Side-chain swaps in a minibinder against maltose alpha-D-glucosyltransferase

The surface covered by this binder runs from a helix bearing leucines and arginines, across strands with aromatic and aliphatic side chains, to a cluster of loops. It belongs to maltose alpha-D-glucosyltransferase from Actinomycetes, and the sequence used here may represent a single domain of the enzyme. The binder is an 84-residue minibinder that meets it with three helices. All structures and effects on binding described here are computed predictions, not laboratory measurements.

Target sequence: MSSPASLLHWTRRMIEIRKQNPAFGLGSYTELPSSNPAVLAFLREYGDDLVLCVHNFSRFAQPTELDLRAYHARHPVELIGGVRFPAIGELPYLLTLAGHGFYWFRLRKEAQ

Starting binder: GLEELEKEIYEGLDKLFDLAKENNNFKLLKEVATEHMKKLDPSIEAIDKAGLSFEEDVKLYFKAMRDVLRDAYEDLKARLAAQQ

A model of the two together, with the target as the first chain:
């Protein structure tokens, strides 16, 4: 398998992810305030499917802090790579995005 | 090809960011981006239902994103002018 660095590779994953996640097409849309004006964050929710999207409009790497306290104890799972991110707590949720980068997370509850 | 569409997508993002920065109005950028990103939902749904090859899907997705960014730029520009 070739290097996963290209937009083509990530677009293949994005198409698959959108087909498997009805929140992208049918879900609600709620913008989240971001501490960084260059970064847009929003939630899409449909039934139990809760997706957090974070997009960096700058060509340079940018940090952001998001208020995700309403989703305490959930953990973000990055949809393209499947990587589990630290659980959401009471403190601002810090993310760093590469230039023009983005994250699509499913916000999952911990299993009992 | 896809390389040209990819370049147009990044150019569209840069134009939006630069316009918002020049006018110090990232709030409006985010409002415009939010409205226009919602237009992708019907386009993606149509692509998904068409049952096209992967290469055709990617090309249509890139075109949809390019068009959304171009429309968002024009919308942002118009709204900034109206605030004068």
């Amino acid at each position: 398998m070739s290097s996963p660095a290209s937009l083509l590779h990530w677009t293949r994953r994005m198409i698959e992810i959108r087909k498997q996640n009805p929140a992208f097409g049918l879900g609600s849309y709620t913008e989240l305030p971001s501490s960084n004006p260059a970064v847009l964050a929003f939630l899409r929710e449909y039934g139990d499917d809760l997706v957090l999207c974070v997009h960096n409009f700058s060509r340079f790497a940018q940090p952001t802090e998001l208020d995700l306290r309403a989703y305490h104890a959930r953990h973000p799972v990055e949809l393209i790579g499947g990587v589990r991110f630290p659980a959401i707590g009471e403190l601002p949720y810090l993310l760093t995005l590469a230039g023009h980068g983005f994250y699509w997370f499913r916000l999952r509850k911990e299993a009992q | 090809g896809l390389e040209e569409l990819e370049k147009e997508i990044y150019e569209g993002l840069d134009k939006l960011f630069d316009l918002a920065k020049e006018n110090n109005n990232f709030k409006l950028l985010k409002e415009v981006a939010t409205e226009h990103m919602k237009k992708l939902d019907p386009s993606i749904e149509a692509i998904d239902k068409a049952g096209l090859s992967f290469e055709e899907d990617v090309k249509l997705y890139f075109k949809a994103m390019r068009d959304v960014l171009r429309d968002a730029y024009e919308d942002l520009k118009a709204r900034l002018a109206a605030q004068q």

At the start, the binder's first helix reaches the target's loops around Phe57, Arg59 and His100. Its second crosses the strands near target Tyr29 and Phe42 and continues to Arg18, while its third lies along the target helix carrying Leu7 and Thr11. Each step makes one or more swaps in the parent sequence, meaning the best design so far, and is judged against it.

The first step, L29Y, replaces a second-helix leucine that rests on target Phe57. The swap is predicted to be harmful and is dropped. The variant cannot be placed on the target with confidence, so there are no contacts to explain the result.

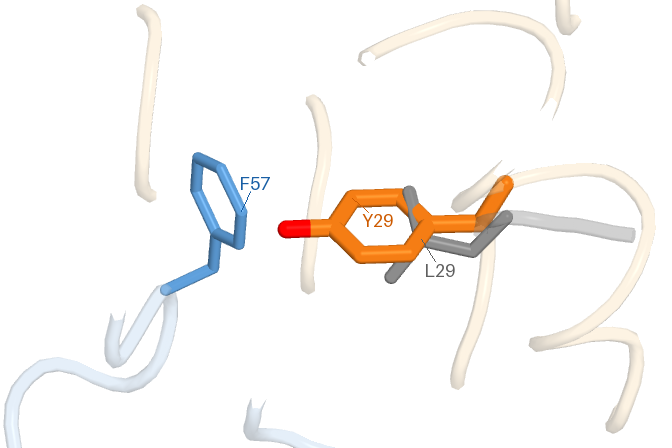
L29Y beside target Phe57, with the old side chain in gray, the new one in orange and the target in blue. Only one of the repeated predictions is pictured each time, with dashes for its possible hydrogen bonds; a bond that most other predictions lack is treated as absent in the text.

The second step combines D14Q and V58Y. In the binder's first helix, Asp14 forms a salt bridge with target Arg59 and a hydrogen bond to His100, while in its third, Val58 touches target Leu8 and Thr11. The pair is predicted to diminish binding sharply, and neither is kept. No reliable bound arrangement emerges. Losing the charge or adding the bulky ring could be responsible, and this step cannot separate them.

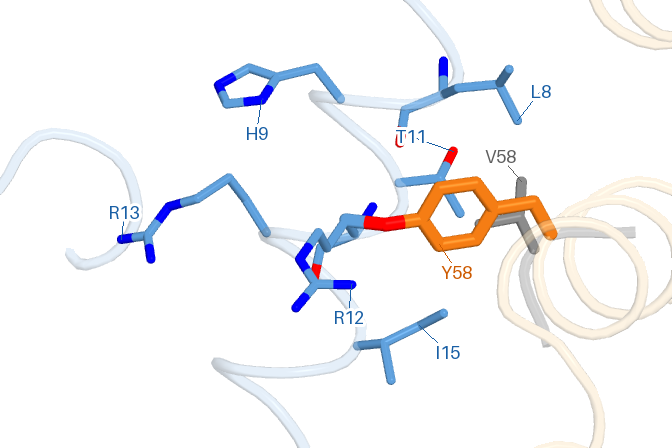
V58Y with target residues including Leu8, Thr11, Arg12 and Ile15.

In the third step, T34F replaces a second-helix threonine that lies against target Tyr29 and hydrogen-bonds to it. This is predicted to boost binding, and Phe34 enters the parent sequence. Its ring reaches target Tyr29, Glu31, Leu40 and Phe42, and binder Asp41 now supplies a hydrogen bond to that tyrosine. A broad nonpolar side chain probably covers this largely hydrophobic stretch of the strands better than a small polar one.

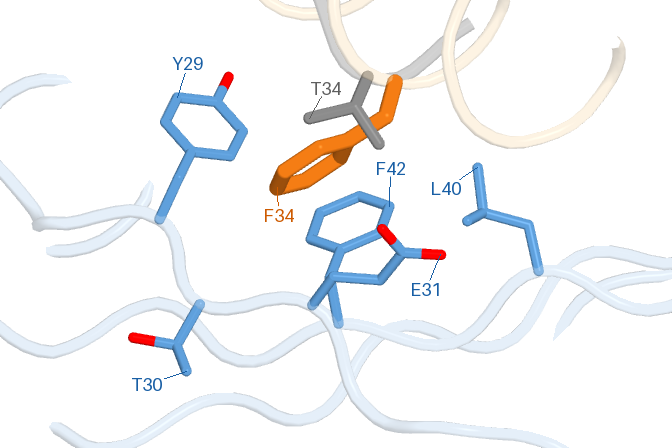
T34F among target Tyr29, Glu31, Leu40 and Phe42.

The fourth step, E45T, alters a second-helix glutamate that only grazes target Arg18. The swap is predicted to be harmless but brings no advantage, so the parent sequence stands. Thr45 makes no lasting contact with the target, which suggests that little is lost or gained.

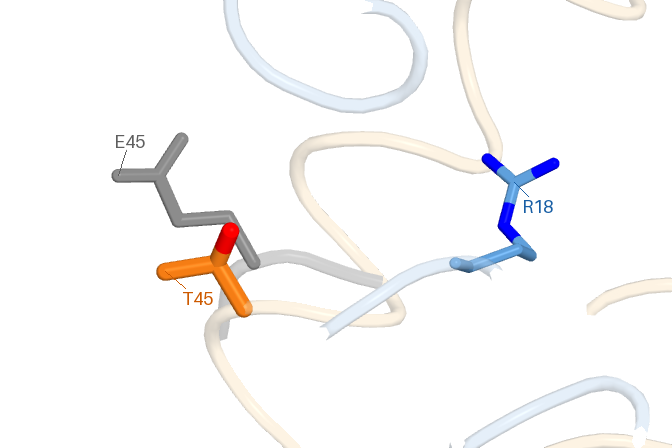
E45T near target Arg18.

The fifth step is L29F, at a leucine that has no consistent target contact in the current parent sequence. It is predicted to be helpful and is carried forward. Binder Phe29 and Leu16 both now meet target Phe57, and binder Asp14 settles against target Arg59, although binder Lys21 also comes near that like charge. A purely nonpolar ring may suit this site. Tyrosine's poorer showing could reflect the cost of burying its hydroxyl, though it was tested before Phe34 was present.

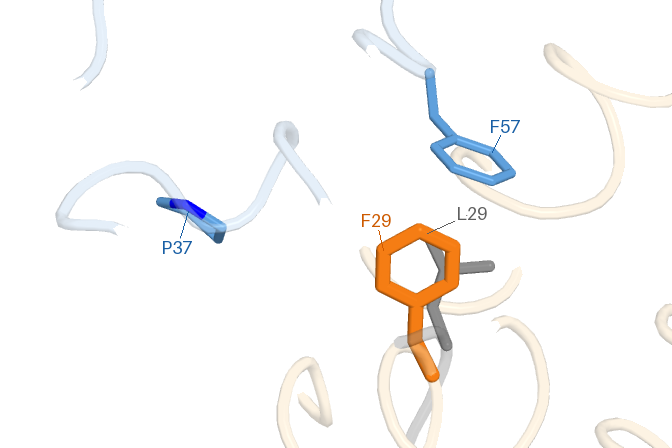
L29F with target Pro37 and Phe57.

The sixth step pairs E3H with F34K. Binder Glu3 just brushes target Pro4, and Phe34 covers target Tyr29, Glu31, Leu40 and Phe42. The combination is predicted to be very harmful and is discarded. His3 finds no stable partner, and Lys34 retains only Tyr29. Binder Lys30 gains contact with target Leu40 but loses a hydrogen bond to the Asn36 backbone. Binder Asp41 also loses its bond to target Tyr29, and binder Leu16 leaves target Phe57. Placing a charge on the hydrophobic patch is the likelier cause, although the lysine is not tested alone.

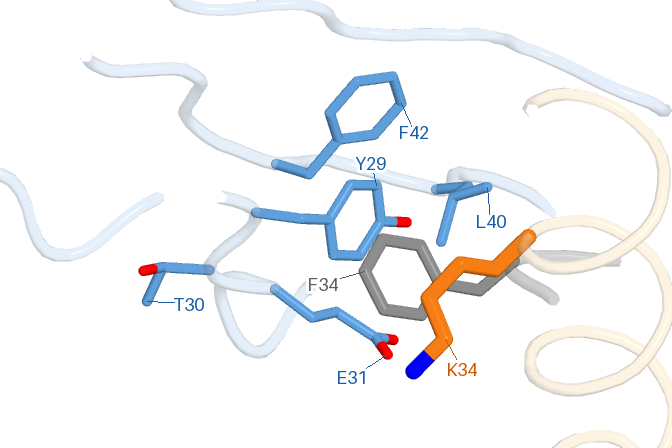
F34K facing target Tyr29, Glu31, Leu40 and Phe42.

The seventh step makes F29G, E31K and F34L in the second helix. Phe29 sits on target Phe57, the binder's own Glu31 has no regular partner, and Phe34 spans the strand patch. Together the swaps are predicted to diminish binding, and none is retained. Gly29 and Lys31 make no persistent contact, while Leu34 holds target Tyr29 and Phe42 but misses target Glu31 and Leu40. Reduced nonpolar coverage at either ring's position could explain this, as could glycine's tendency to loosen a helix.

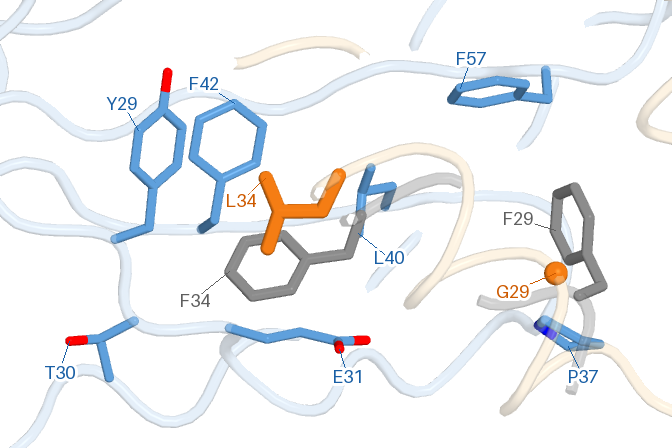
F34L and F29G with target residues including Tyr29, Leu40, Phe42 and Phe57.

In the eighth step, F17R replaces a first-helix ring nestled against target Ala38, Phe57 and Ser58. This single swap is predicted to diminish binding greatly, so Phe17 stays. Arg17 keeps only the Phe57 contact, and binder Phe34 slips off target Leu40. A flexible, charged side chain probably fills the space between these loops poorly, and nearby target Arg59 may make a positive charge still less welcome.

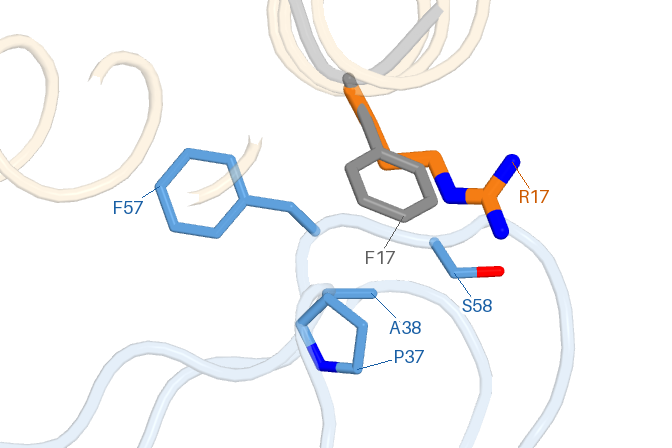
F17R beside target Pro37, Ala38, Phe57 and Ser58.

The ninth step brings together L13I, D57K and V68F. Binder Leu13 touches target Phe57 and His100. In the third helix, Asp57 skims target Ile15 and Val68 makes no sustained contact. The set is predicted to be helpful, and all three join the parent sequence. Each new residue has much the same contacts as its predecessor, so these do not explain the gain. Elsewhere, binder Asp48 forms a salt bridge with target Arg18 and binder Met37 reaches target Leu40. Against that, binder Ala33 and Phe34 part from target Phe57 and Leu40, respectively, and Asp41 loses its hydrogen bond to target Tyr29. The binder may sit a little differently, but no single swap can be credited.

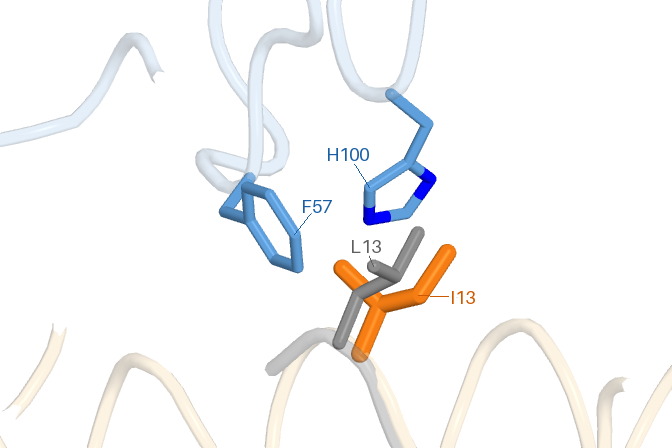
L13I with target Phe57 and His100.

The tenth step makes L16F, K38H and I44R, at binder residues that lean on target Phe57, Tyr29 and Arg18, respectively. It is predicted to leave binding about the same and is not adopted. All three positions keep their partners. The binder's new Arg44 also reaches target Met14, but brings its charge close to target Arg18, to which binder Tyr61 now hydrogen-bonds. Added contact and repulsion may roughly cancel.

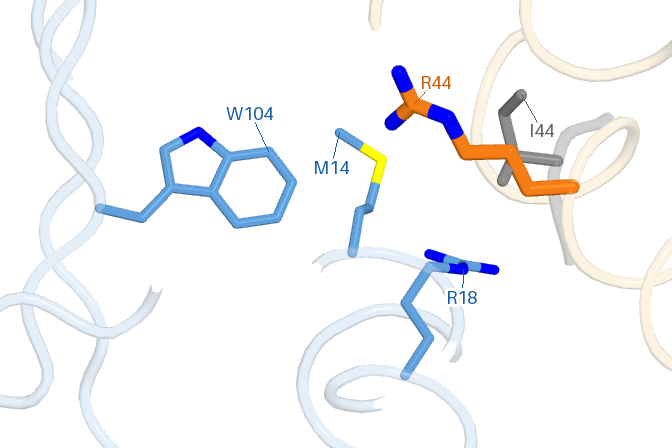
I44R near target Met14, Arg18 and Trp104.

The eleventh step, I13L, restores leucine where the binder's isoleucine contacts target Phe57 and His100. The reversal is predicted to be harmless, and with nothing gained, Ile13 remains. Leucine touches the same residues, so the site appears indifferent to where the side chain branches. This suggests that the ninth step owed its benefit to D57K, V68F or both.

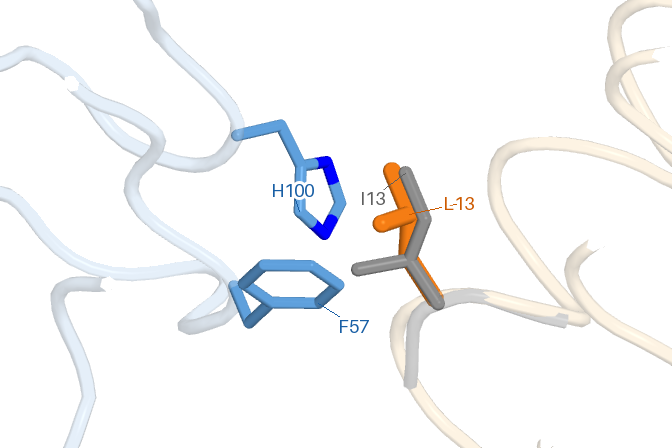
I13L beside target Phe57 and His100.

The twelfth step is D18W, at a first-helix aspartate that forms a salt bridge with target Arg59. Its predicted effect is neutral, and the parent sequence is unchanged. Trp18 does not settle on the target, and the salt bridge disappears. That bridge may be dispensable because binder Asp14 also pairs with Arg59, or its loss may be offset as binder Lys21 moves away from the same arginine.

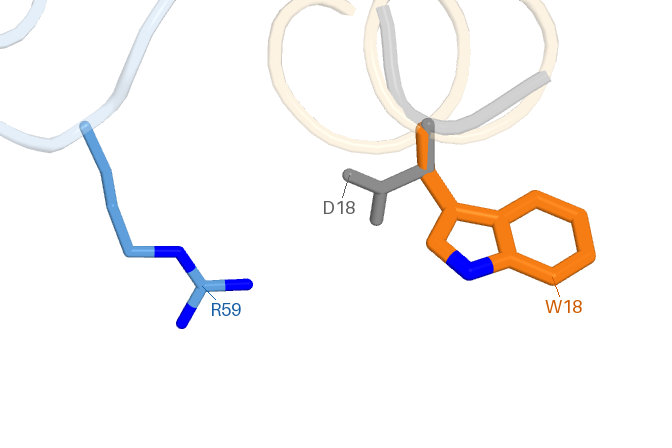
D18W with target Arg59.

The thirteenth step combines I44E, E45N and F62H. Binder Ile44 rests on target Arg18, Glu45 lightly touches target Arg18 and Gly25, and Phe62 lies on target Leu7 and Thr11. The swaps are predicted to be harmless, without improving the design, and are set aside. Glu44 makes a salt bridge with Arg18, Asn45 hydrogen-bonds to Arg18 and the Gly25 backbone, and His62 keeps the old ring's partners while adding a hydrogen bond to Thr11. These polar bonds may only repay the cost of taking the groups out of water.

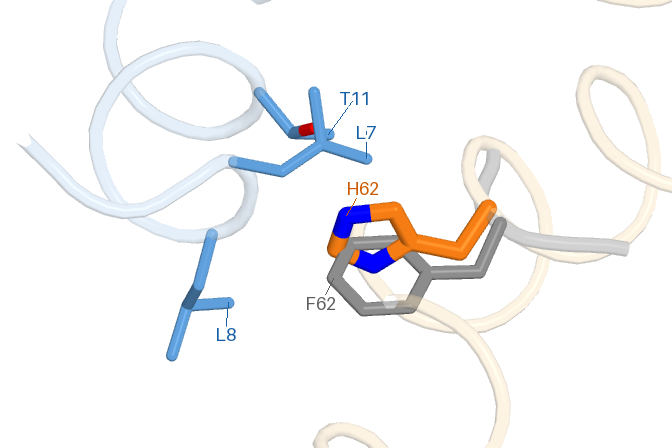
F62H against target Leu7, Leu8 and Thr11.

In the fourteenth step, I13N puts an amide in place of the binder isoleucine touching target Phe57 and His100. Predicted binding hardly changes, and isoleucine is retained. Asn13 still lies against Phe57 and hydrogen-bonds to its backbone, which may compensate for the lost contact with His100.

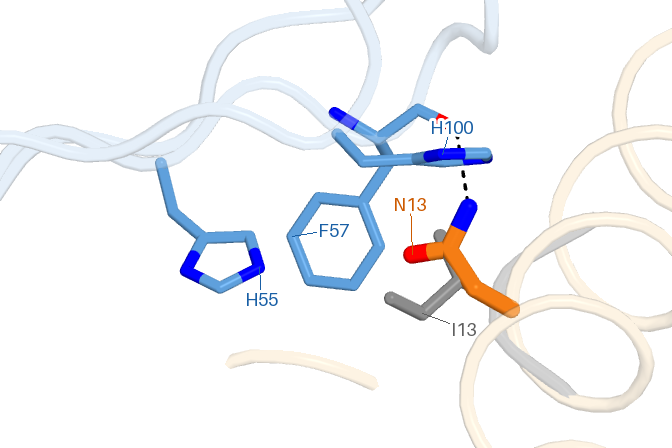
I13N among target His55, Phe57 and His100.

The fifteenth step pairs E45T with L69A. Binder Glu45 is in marginal contact with target Arg18 and Gly25, and Leu69, in the third helix, has no regular target partner. The pair is predicted to boost binding, and both swaps are kept. Thr45 now hydrogen-bonds to Arg18, while Ala69 stays off the interface. Binder Ala33 and Phe68 gain contact with target Phe57, and Phe34 regains target Leu40, as binder Met37 leaves both and Ile13 leaves target His100. Since E45T alone was neutral in an earlier parent sequence, the benefit may depend on the smaller Ala69 letting the helices resettle, or on the swaps adopted in between.

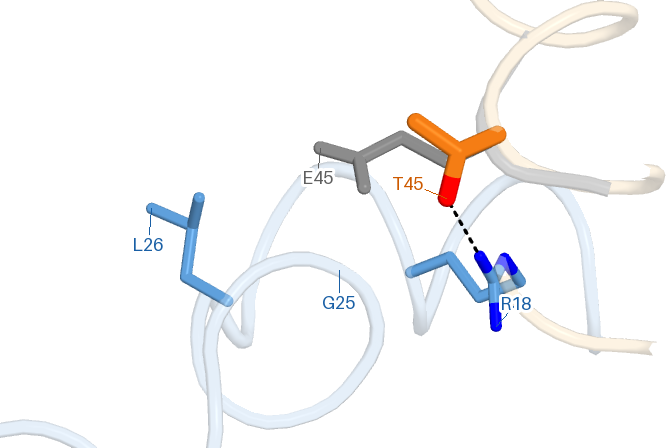
E45T with target Arg18, Gly25 and Leu26.

The sixteenth step makes V58Y alone, at a binder valine that now touches target Thr11. It is predicted to be harmless but no better, so valine stays. Tyr58 spreads over target Leu8, Thr11, Arg12 and Ile15 and hydrogen-bonds to Arg12, while binder Tyr61 loses target Arg18, perhaps offsetting the gain. This tolerance points toward D14Q as the problem in the second step, although the surrounding sequence differs.

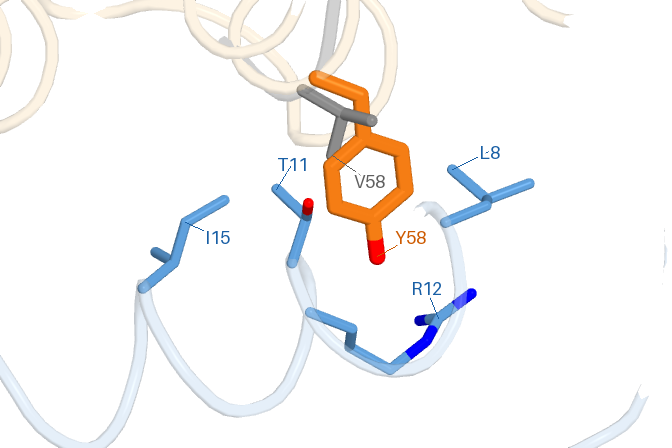
V58Y alongside target Leu8, Thr11, Arg12 and Ile15.

The seventeenth step, E6L, replaces a first-helix glutamate lying against target Leu7. The swap is predicted to make little difference and is not taken up. Leu6 keeps that contact. Binder Leu2 gains target Leu7 and Leu8, and binder Phe54 gains Leu8, but binder Phe62 loses target Leu8 and Thr11, so packing seems to be redistributed more than improved.

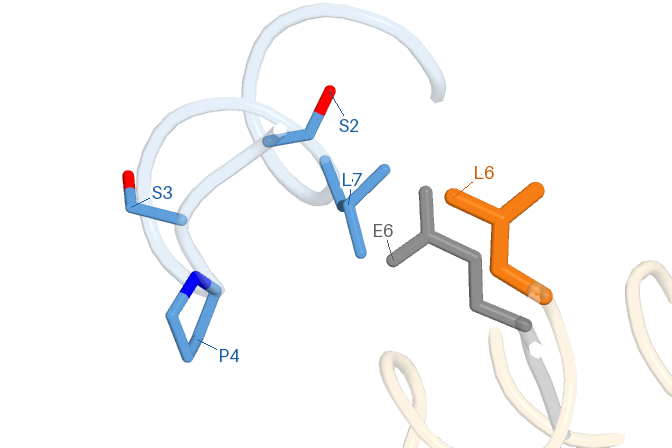
E6L near target Ser2, Ser3, Pro4 and Leu7.

The best design overall is the one from the fifteenth step, carrying L13I, L29F, T34F, E45T, D57K, V68F and L69A. It is predicted to be far better than the start, and its interface is modelled with confidence.

Final binder: GLEELEKEIYEGIDKLFDLAKENNNFKLFKEVAFEHMKKLDPSITAIDKAGLSFEEKVKLYFKAMRDFARDAYEDLKARLAAQQ

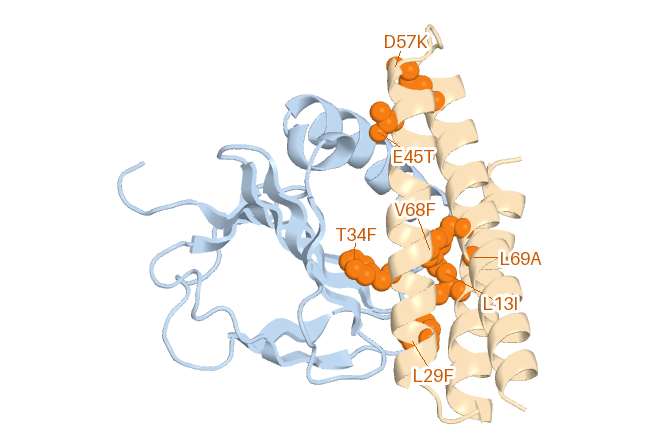
The whole final complex, with the target in pale blue, the binder in pale orange and the side chains that differ from the start as orange spheres.

Against this target, the predictions favor nonpolar aromatic rings at binder positions 17, 29 and 34. Phe17 fits against the target's loops at Ala38, Phe57 and Ser58, Phe29 helps surround target Phe57, and Phe34 covers the strands at target Tyr29, Leu40 and Phe42. Each is supported by a swap made alone. The favored design also sets acids against the target's arginines, with Asp14 at Arg59, Asp41 at Arg18 and Arg44, and Asp48 at Arg18, though none of these is tested in isolation. Binder Thr45 with Ala69, and Lys57 with Phe68, are supported only as groups.

Binder positions 6, 13, 18 and 58 tolerate quite different side chains, and extra polar bonds around target Arg18 or Thr11 do not reliably improve predicted binding. The predictions disfavor arginine at binder position 17 and tyrosine at 29. With less certainty, because those swaps came in combinations, they also argue against lysine or leucine at 34, glycine at 29 and removing the charge from Asp14.